# An antibody meets a conjugal transfer protein

The surface this antibody covers on the conjugal transfer protein of Ligilactobacillus aviarius is a patchwork of strands and loops, with hydrophobic side chains lying among charged ones.

Target sequence: MLNNQSRKKGGYSLECTQKYVNPTGIFTYCGVMPEPVREYVDGKYTDRILANKVYVMQDTPDSKQNPICVKVLQPNLQELQFGQKLTFDNLLACEFFSGNRKDVYFKADNLHLKEAK

Starting antibody Fv: VH: DVQLQESGPSLVKPSQTLSLTCSVTGDSISSRAWSWIRKFPGNRLEYMGYVSYSGSTSYNPSLKSRISITRDTSKNQYYLDLNSVTTEDTATYYCANSYLDYWGQGTLVTVSA VL: DIVLTQSPATLSVTPGNSVSLSCRASQSIVFFLHWYQQKSHESPRLLIKYASKRESGIPSRFRGRGRGTRFRLSINSVETEDFGMYFCQQVMGGTTTFGGGTKLEIK

This is the structural model for those sequences.
């Protein structure tokens, strides 16, 4: 079973992901410092890191780039440098609707750096 | 409520090392990345560098040969050392978390013979 | 290095009027720009993240907009508490950089 989770409308799915990005495509790291996602237990955040949020752009020639924030389930994220090309394992998106707003969330199991030439 | 407070000398002589301490309360220093920023006379801000929650550092290239940022998790403090200062290093020095939404009050350091 | 140029350097305004502050980047930073306020004898205060997202507790009269190389911070109906320095910051490049600032002062 690849991605069978659902939350509200859409849940994480390949179909949802393909609306926004090519899930197996190449992305560029934006240089924005990754934000750690900490464990939350009994109303408090612990020091344990579960994931890191990383801002990336699809590697397209279009000047209308739309960066996405990907929650990467790697507690110990490898060092990233501005402009590095990367790919994701199991990049998935879901939509969350609240009132008349739509929020899109992205997650991935891992990221992999591609060597620049 | 995360709070940061800078401490250290207000006057340093040229060629000496400027050493500052940031004391953090309200959170564990190992849970965040922490930065030093300075503001020169004339209101120019310069990001100096950070120490990550894993202890890795990243420095502004303009300062790389002179700067060191370290921490002591048992004291919940992190430190700035800036070597070989000149009068051009006169500034107000701020500690802050790396997302710059929590700042210390700043400490003016004057470099003068 | 990404250079941020803020204009004007000084902006004089009568309370109650509206103003707009400019920040221009030397290359595209998409929307990865923050705005800060610094009043006399205070530390900087984060107002706006990612070009347009107001931080918690920031009055709605502060609005950010822009994308690419051109960004603006608008303050509708300026209040006496708003006078001070305003800085933009890019958070996309290898080393984060700040603009030179705009001083907002009473006319």
């Amino acid at each position: 079973m690849l991605n069978n989770q659902s939350r509200k409308k859409g849940g994480y799915s390949l179909e949802c992901t393909q609306k926004y990005v090519n899930p197996t495509g190449i992305f560029t790291y934006c240089g924005v410092m990754p934000e750690p996602v900490r464990e939350y237990v009994d109303g408090k955040y612990t020091d344990r890191i579960l994931a890191n949020k990383v801002y990336v752009m699809q590697d397209t020639p279009d000047s209308k780039q739309n960066p996405i924030c990907v929650k990467v389930l790697q507690p110990n994220l490898q060092e990233l440098q501005f402009g590095q090309k990367l790919t994701f394992d199991n990049l998935l998106a879901c939509e969350f609707f609240s009132g008349n707003r739509k929020d899109v969330y992205f997650k991935a199991d891992n990221l992999h750096l591609k060597e620049a030439k | 409520d995360v709070q940061l407070q800078e401490s250290g000398p207000s006057l340093v002589k040229p060629s000496q090392t400027l050493s500052l301490t940031c004391s953090v309360t309200g959170d564990s220093i190992s849970s965040r990345a922490w930065s030093w920023i300075r503001k020169f006379p004339g209101n120019r801000l310069e990001y100096m560098g950070y120490v990550s929650y894993s202890g890795s550092t990243s420095y502004n290239p303009s300062l790389k040969s002179r700067i060191s940022i370290t921490r002591d998790t048992s004291k919940n403090q992190y430190y700035l050392d800036l070597n070989s200062v000149t009068t051009e290093d006169t500034a107000t020095y701020y500690c802050a978390n790396s997302y710059l939404d929590y700042w210390g009050q700043g400490t003016l350091v004057t470099v003068s013979a | 290095d990404i250079v941020l140029t803020q204009s004007p350097a000084t902006l004089s305004v009568t309370p109650g009027n509206s103003v707009s502050l400019s920040c221009r980047a030397s290359q595209s930073i998409v929307f990865f720009l923050h705005w800060y306020q610094q009043k006399s004898h205070e530390s900087p205060r984060l107002l706006i993240k990612y070009a347009s997202k107001r931080e918690s507790g920031i009055p709605s009269r502060f609005r950010g907009r822009g994308r690419g190389t051109r960004f603006r911070l608008s303050i509708n109906s300026v209040e006496t508490e708003d006078f001070g320095m305003y800085f933009c910051q890019q958070v996309m490049g290898g080393t984060t950089t700040f603009g030179g600032g705009t001083k907002l002062e009473i006319k």

Numbering runs sequentially along each chain, not by an antibody scheme. Every structure and binding effect here is computed, not measured in a lab. Each mutant is built on and compared with the best so far, the working design.

## The patches around target P67 and P36

Is the antibody a worse binder after heavy-chain Y53L+S98D and light-chain F32P? Prediction: yes, it binds worse. Light-chain F32 rests against target C30, V32, Y55 and P67, while heavy-chain Y53 hydrogen-bonds to target N52 and heavy-chain S98 meets target M33. The mutant cannot be placed reliably, but losing aromatic rings and setting a charge beside methionine could both hurt.

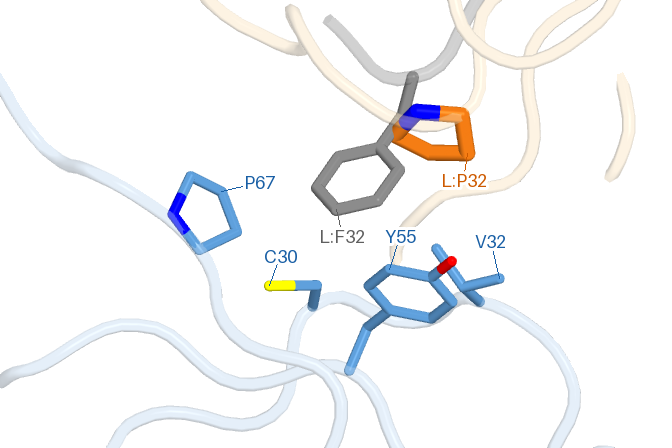
Light-chain F32P overlaid on the earlier pose, with the old side chain gray, the new orange, and target C30, V32, Y55 and P67 blue. Only one of the repeated predictions is pictured each time, with dashes for its possible hydrogen bonds; the text follows the consensus of the predictions, so the two can differ.

Would heavy-chain S28G+Y99F and light-chain G94F disrupt binding? Prediction: yes, binding suffers. Heavy-chain Y99, in CDR-H3, hydrogen-bonds to the target backbone at P34 and E35. Phenylalanine lacks the necessary hydroxyl, a possible cause, though the new pose is uncertain.

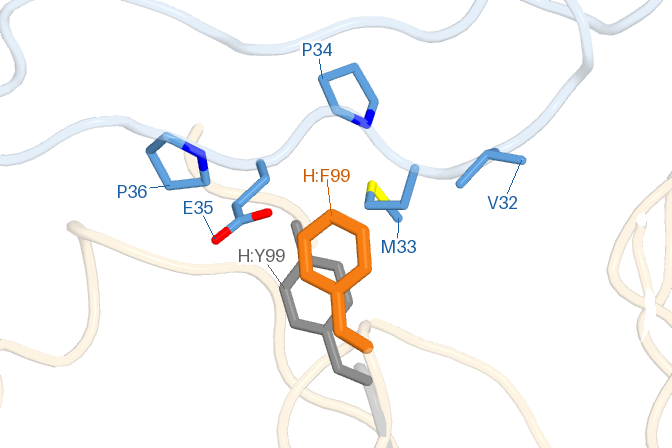
Heavy-chain Y99F beside target P34, E35 and P36.

Does light-chain V30S+Y50F+G93P gain affinity? Prediction: no, affinity falls. Light-chain V30 and Y50 lean on target P67 and Y55, respectively. Serine offers less hydrophobic surface and proline may strain CDR-L3, but no dependable pose supports either idea.

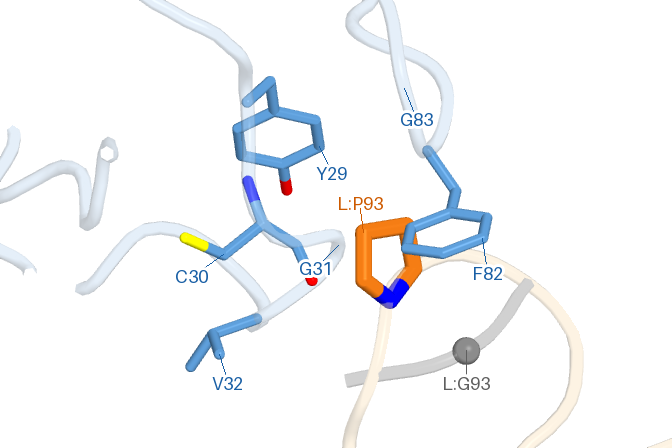
Light-chain G93P overlaid on the earlier pose, near target G31 and F82.

Do heavy-chain S28R+Y53P and light-chain F31H cost us anything? Prediction: yes, some binding is lost. The replaced rings cover target P36 and I49 (heavy-chain Y53) and target P67 (light-chain F31). Proline and the more polar histidine may cover them poorly, although the mutant's placement is unresolved.

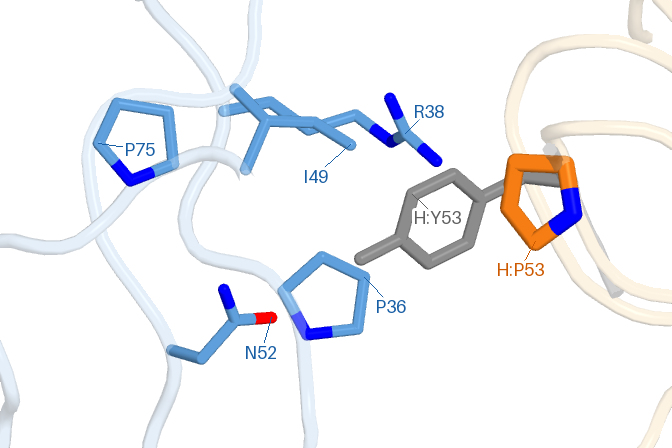
Heavy-chain Y53P overlaid on the earlier pose, near target P36, I49 and N52.

Would heavy-chain R32E and light-chain V30Y make the binder better? Prediction: probably, yes. The tyrosine keeps valine's contact with target P67 and also reaches M57. The glutamate finds no steady partner but removes a positive charge near target R38, perhaps easing repulsion. Light-chain Y50 also gains a hydrogen bond to target E35. Both mutations enter the working design.

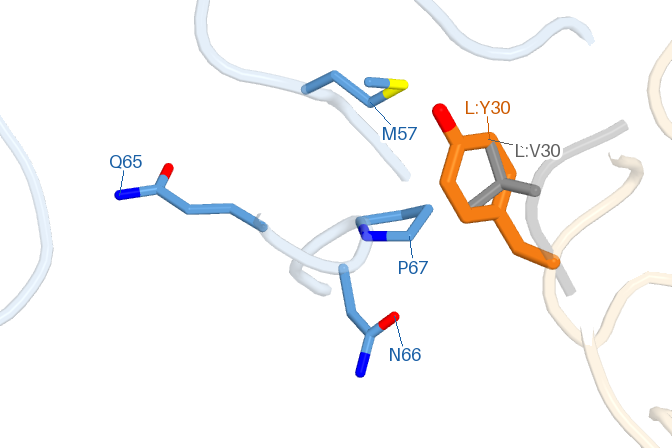
Light-chain V30Y beside target M57 and P67.

Is binding worse after heavy-chain S52H and light-chain F32V+Y50K? Prediction: yes, far worse. Both light-chain rings sit against target V32 and Y55, and heavy-chain S52 hydrogen-bonds to target E79. No reliable pose emerges, plausibly because both areas are disturbed at once.

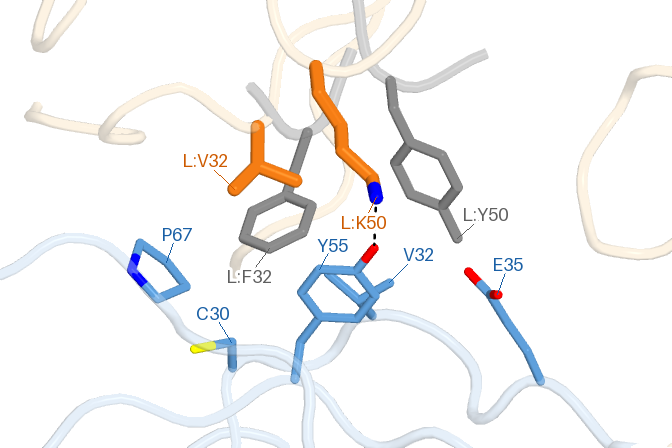
Light-chain F32V+Y50K beside target V32, E35, Y55 and P67.

Would heavy-chain Y99M and light-chain G94L disrupt binding? Prediction: yes, it weakens. The leucine settles against target F82 and the methionine against target E35. That apparently cannot repay losing the tyrosine's contacts with target M33 and P36 and its hydrogen bond to the P34 backbone.

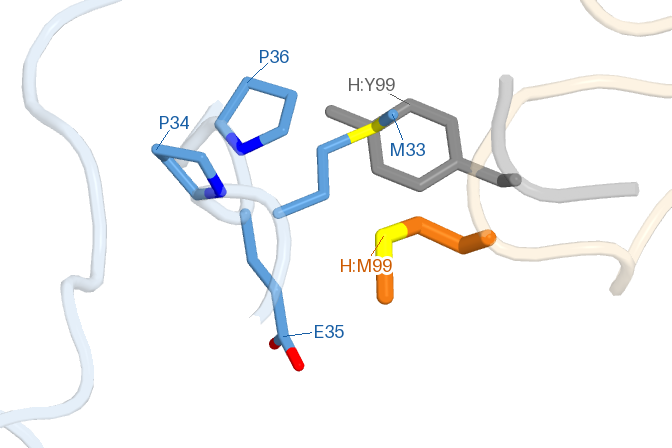
Heavy-chain Y99M beside target M33 through P36.

## The light-chain loops and the edge at target R38

Do heavy-chain S98G and light-chain F31Y+V91P raise affinity? Prediction: yes, affinity improves. Light-chain F31 was touching target Y55; the tyrosine instead lies against target P67 and hydrogen-bonds to its backbone. Light-chain Y50 gains a hydrogen bond to target Y55 too. The glycine and proline only graze the target, as their predecessors did, but could affect loop shape. All three mutations are kept.

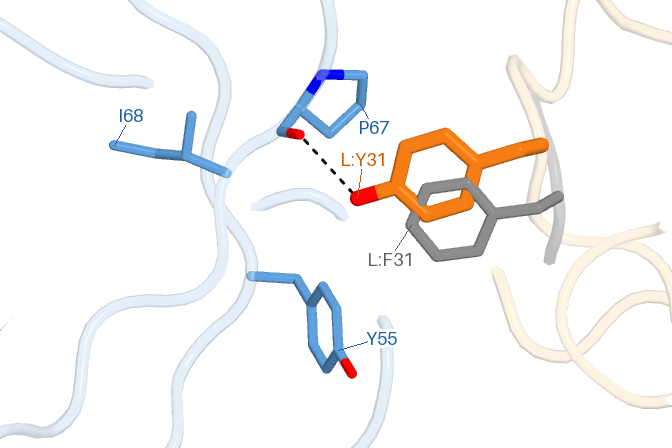
Light-chain F31Y beside target Y55, P67 and I68.

Is there a cost to heavy-chain S31R and light-chain Y31T+P91S? Prediction: yes, binding drops. The arginine forms a salt bridge with target D47 but approaches positively charged target R38. The threonine lets go of target P67, and light-chain Y50 loses target Y55. These losses seem to outweigh the gains, which include a backbone hydrogen bond to target G31.

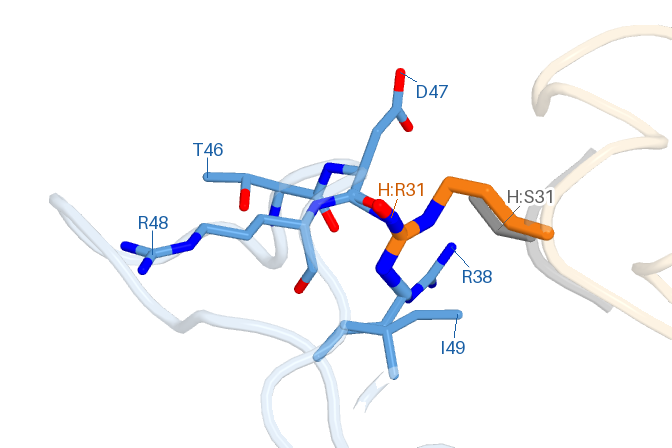
Heavy-chain S31R beside target R38 and D47.

Would light-chain Y31L+P91G improve the binder? Prediction: probably not; it looks worse. Glycine, like proline, only brushes target G31 and V32. Leucine gives up the tyrosine's packing and hydrogen bond at target P67, making it the likelier cause.

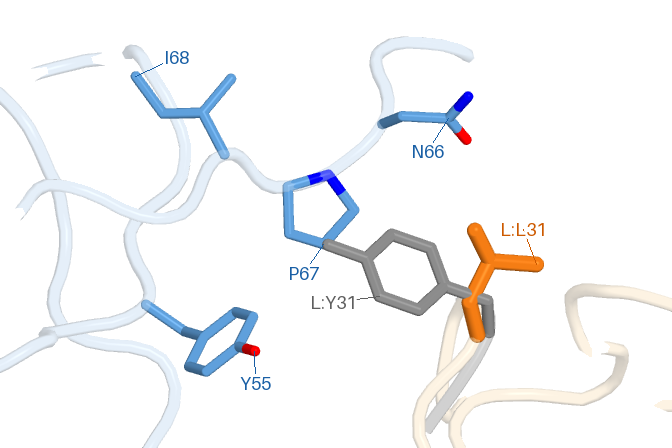
Light-chain Y31L beside target N66 and P67.

Is the antibody a worse binder after heavy-chain D27Y and light-chain F32L+Y50M? Prediction: no, it binds better. The aspartate paired with target R38 but sat near negatively charged target D47. Tyrosine hydrogen-bonds to R38 and lies along target T46 and D47, presumably relieving repulsion, while heavy-chain S28 and S31 gain hydrogen bonds to D47. The leucine retains target V32 and P67, and the methionine retains target Y55. Although hydrogen bonds to target P34 and N66 disappear, all three mutations carry forward.

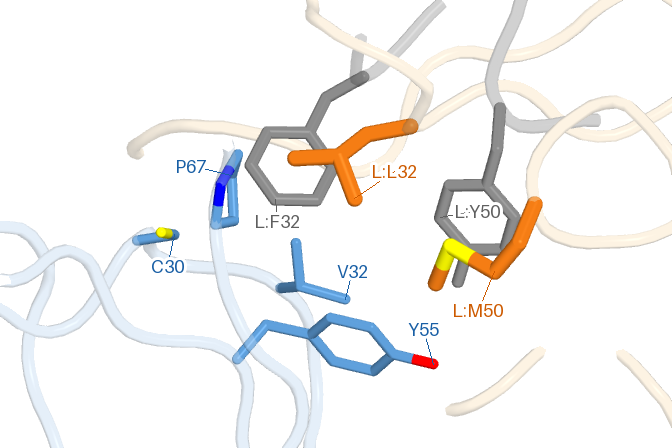
Light-chain F32L+Y50M beside target V32, Y55 and P67.

Would light-chain P91G+G94A disrupt binding? Prediction: no, it enhances binding. Proline rested against target V32, whereas glycine makes a backbone-to-backbone hydrogen bond with it, perhaps helped by its flexibility and free amide NH. The alanine still only skims target F82, and heavy-chain Y99 gains contact with target P36. Both mutations join the working design.

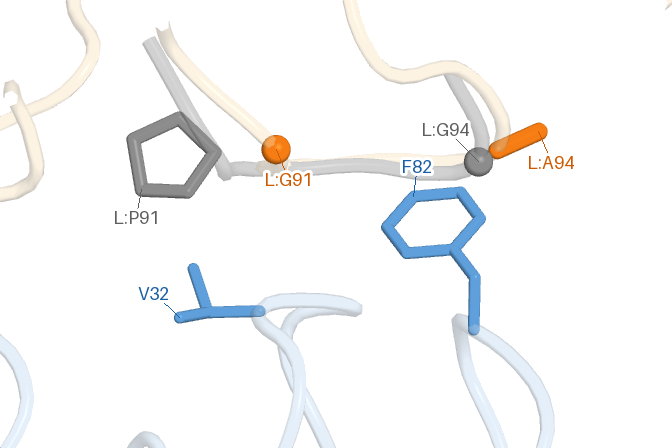
Light-chain P91G+G94A beside target V32 and F82.

## The loop at target E79 and the wider interface

Does heavy-chain Y50R+S52I+G98P gain affinity? Prediction: no, affinity falls sharply. Arginine keeps the tyrosine's contact with target M33, but brings charge to a hydrophobic partner. Isoleucine cannot make serine's hydrogen bond to target E79, though heavy-chain S56 picks one up. Hydrogen bonds to target D47 and L77 also vanish, suggesting a wider disturbance.

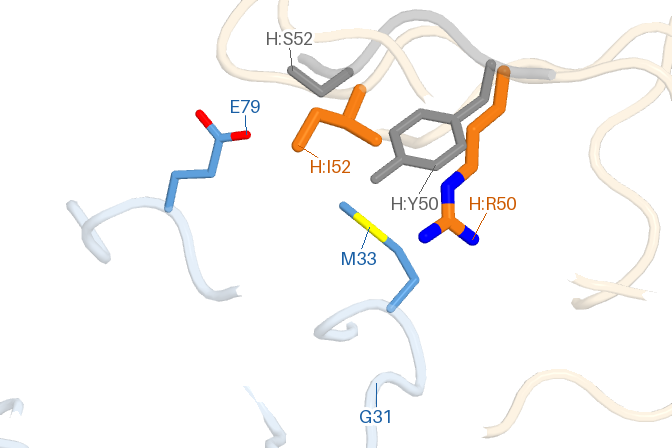
Heavy-chain Y50R+S52I near target M33 and E79, with the old binder overlaid on the new pose.

Do heavy-chain S31E and light-chain Y31N cost us binding? Prediction: yes, a great deal. The serine hydrogen-bonds to the backbone of target D47, where glutamate risks repulsion. Asparagine is probably too small to replace a ring spanning target Y55, N66 and P67. The mutant's own pose is unclear.

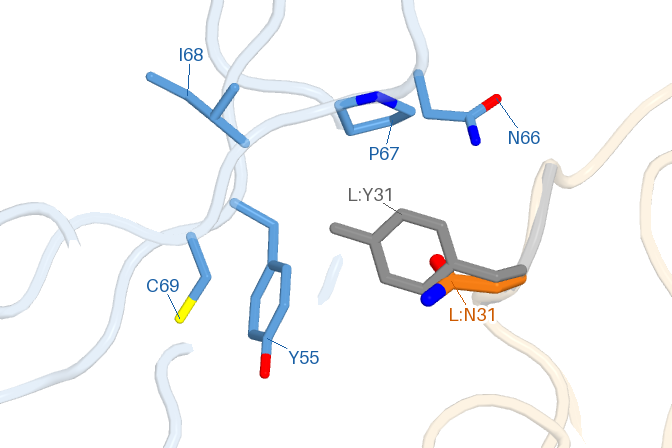
Light-chain Y31N overlaid on the earlier pose, near target Y55, N66 and P67.

Would heavy-chain Y99N+Y102D and light-chain L32R make the binder better? Prediction: probably not; it looks far worse. Between them, the tyrosines cover target E35, P36 and R38, while the leucine nestles among target V32, Y55 and P67. There is no trustworthy new pose, but lost rings and a charge in a hydrophobic patch are plausible causes.

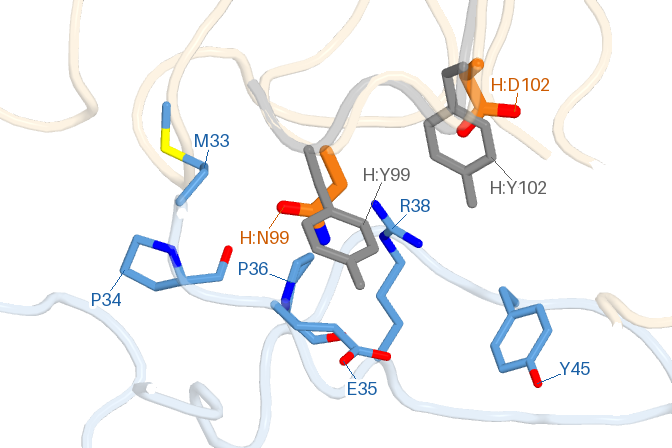
Heavy-chain Y99N+Y102D overlaid on the earlier pose, near target E35, P36 and R38.

Is binding worse after heavy-chain S52T and light-chain L32V+G93Y? Prediction: yes, much worse. Valine may fall short of the patch leucine fills. The other mutations could upset the serine's hydrogen bond to target E79 and the glycine's backbone bond to target C30, though the mutant cannot be positioned with confidence.

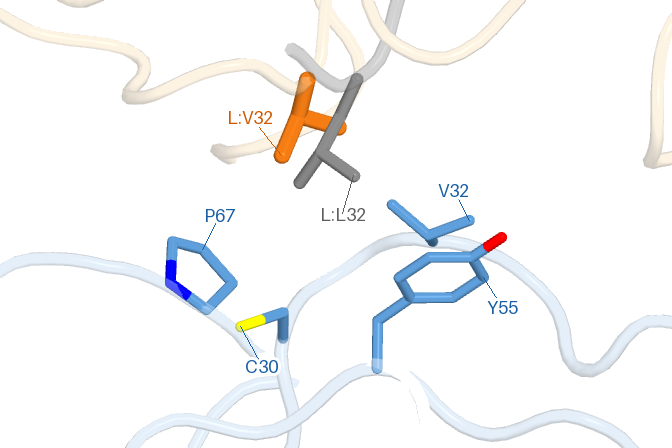
Light-chain L32V beside target V32, Y55 and P67.

Would light-chain Y31P+M92I disrupt binding? Prediction: yes, severely. The antibody adopts a different pose, with isoleucine reaching beyond methionine's partner, target C30, to G31, M57 and P67. Proline loses the tyrosine's hold on target N66 and P67, and the added packing apparently does not compensate.

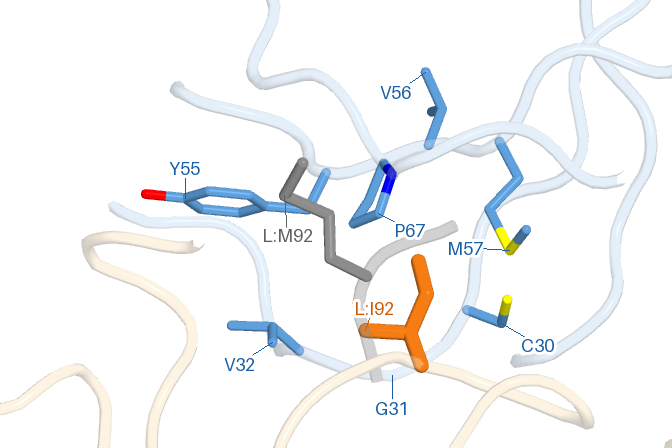
Light-chain M92I near target C30, M57 and P67, with the old binder overlaid on the new pose.

Do heavy-chain Y53F and light-chain L32I+G93T raise affinity? Prediction: no, they greatly reduce it. Phenylalanine still touches target L77 but loses the hydrogen bonds to the L77 and Q78 backbone. Isoleucine keeps target V32 while losing Y55 and P67, and threonine drops the backbone bond to target C30. Any of these losses could matter.

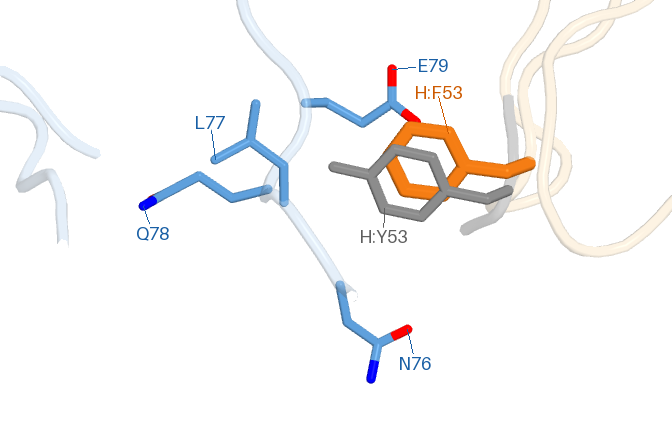
Heavy-chain Y53F beside target N76 through E79.

## What this target wants

The best design combines heavy-chain D27Y+R32E+S98G with light-chain V30Y+F31Y+F32L+Y50M+V91G+G94A. It is predicted to bind far better than the start, with a confidently modelled interface.

Final sequence: VH: DVQLQESGPSLVKPSQTLSLTCSVTGYSISSEAWSWIRKFPGNRLEYMGYVSYSGSTSYNPSLKSRISITRDTSKNQYYLDLNSVTTEDTATYYCANGYLDYWGQGTLVTVSA VL: DIVLTQSPATLSVTPGNSVSLSCRASQSIYYLLHWYQQKSHESPRLLIKMASKRESGIPSRFRGRGRGTRFRLSINSVETEDFGMYFCQQGMGATTTFGGGTKLEIK

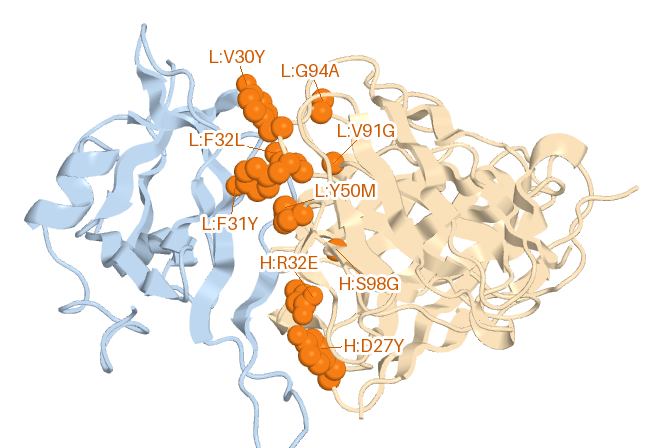
The final complex, with the target pale blue, the binder pale orange and side chains that differ from the start as orange spheres.

Mutations always came in groups, so each position's preference is an inference. Around target Y55, M57 and P67, the predictions favor tyrosines at light-chain 30 and 31, the latter bonding to the target backbone, with leucine at light-chain 32 and methionine acceptable at 50. They also favor glycines at light-chain 91 and 93, whose backbones pair with target V32 and C30.

On the heavy chain, they favor side chains bearing a hydroxyl: Y27 for target R38, S31 for the target D47 backbone, S52 for target E79, Y53 for the target L77 and Q78 backbone, and Y99 for target E35. In the final model, heavy-chain E32 and D101 form salt bridges with target R38, while heavy-chain A33 and Y50 cover target M33.

The predictions argue against charge at heavy-chain 31, against proline, arginine or beta-branched residues at light-chain 32, and against replacing light-chain Y31 or heavy-chain S52, Y53 and Y99. At those heavy-chain positions, even close chemical relatives appear only in mutants predicted to bind worse.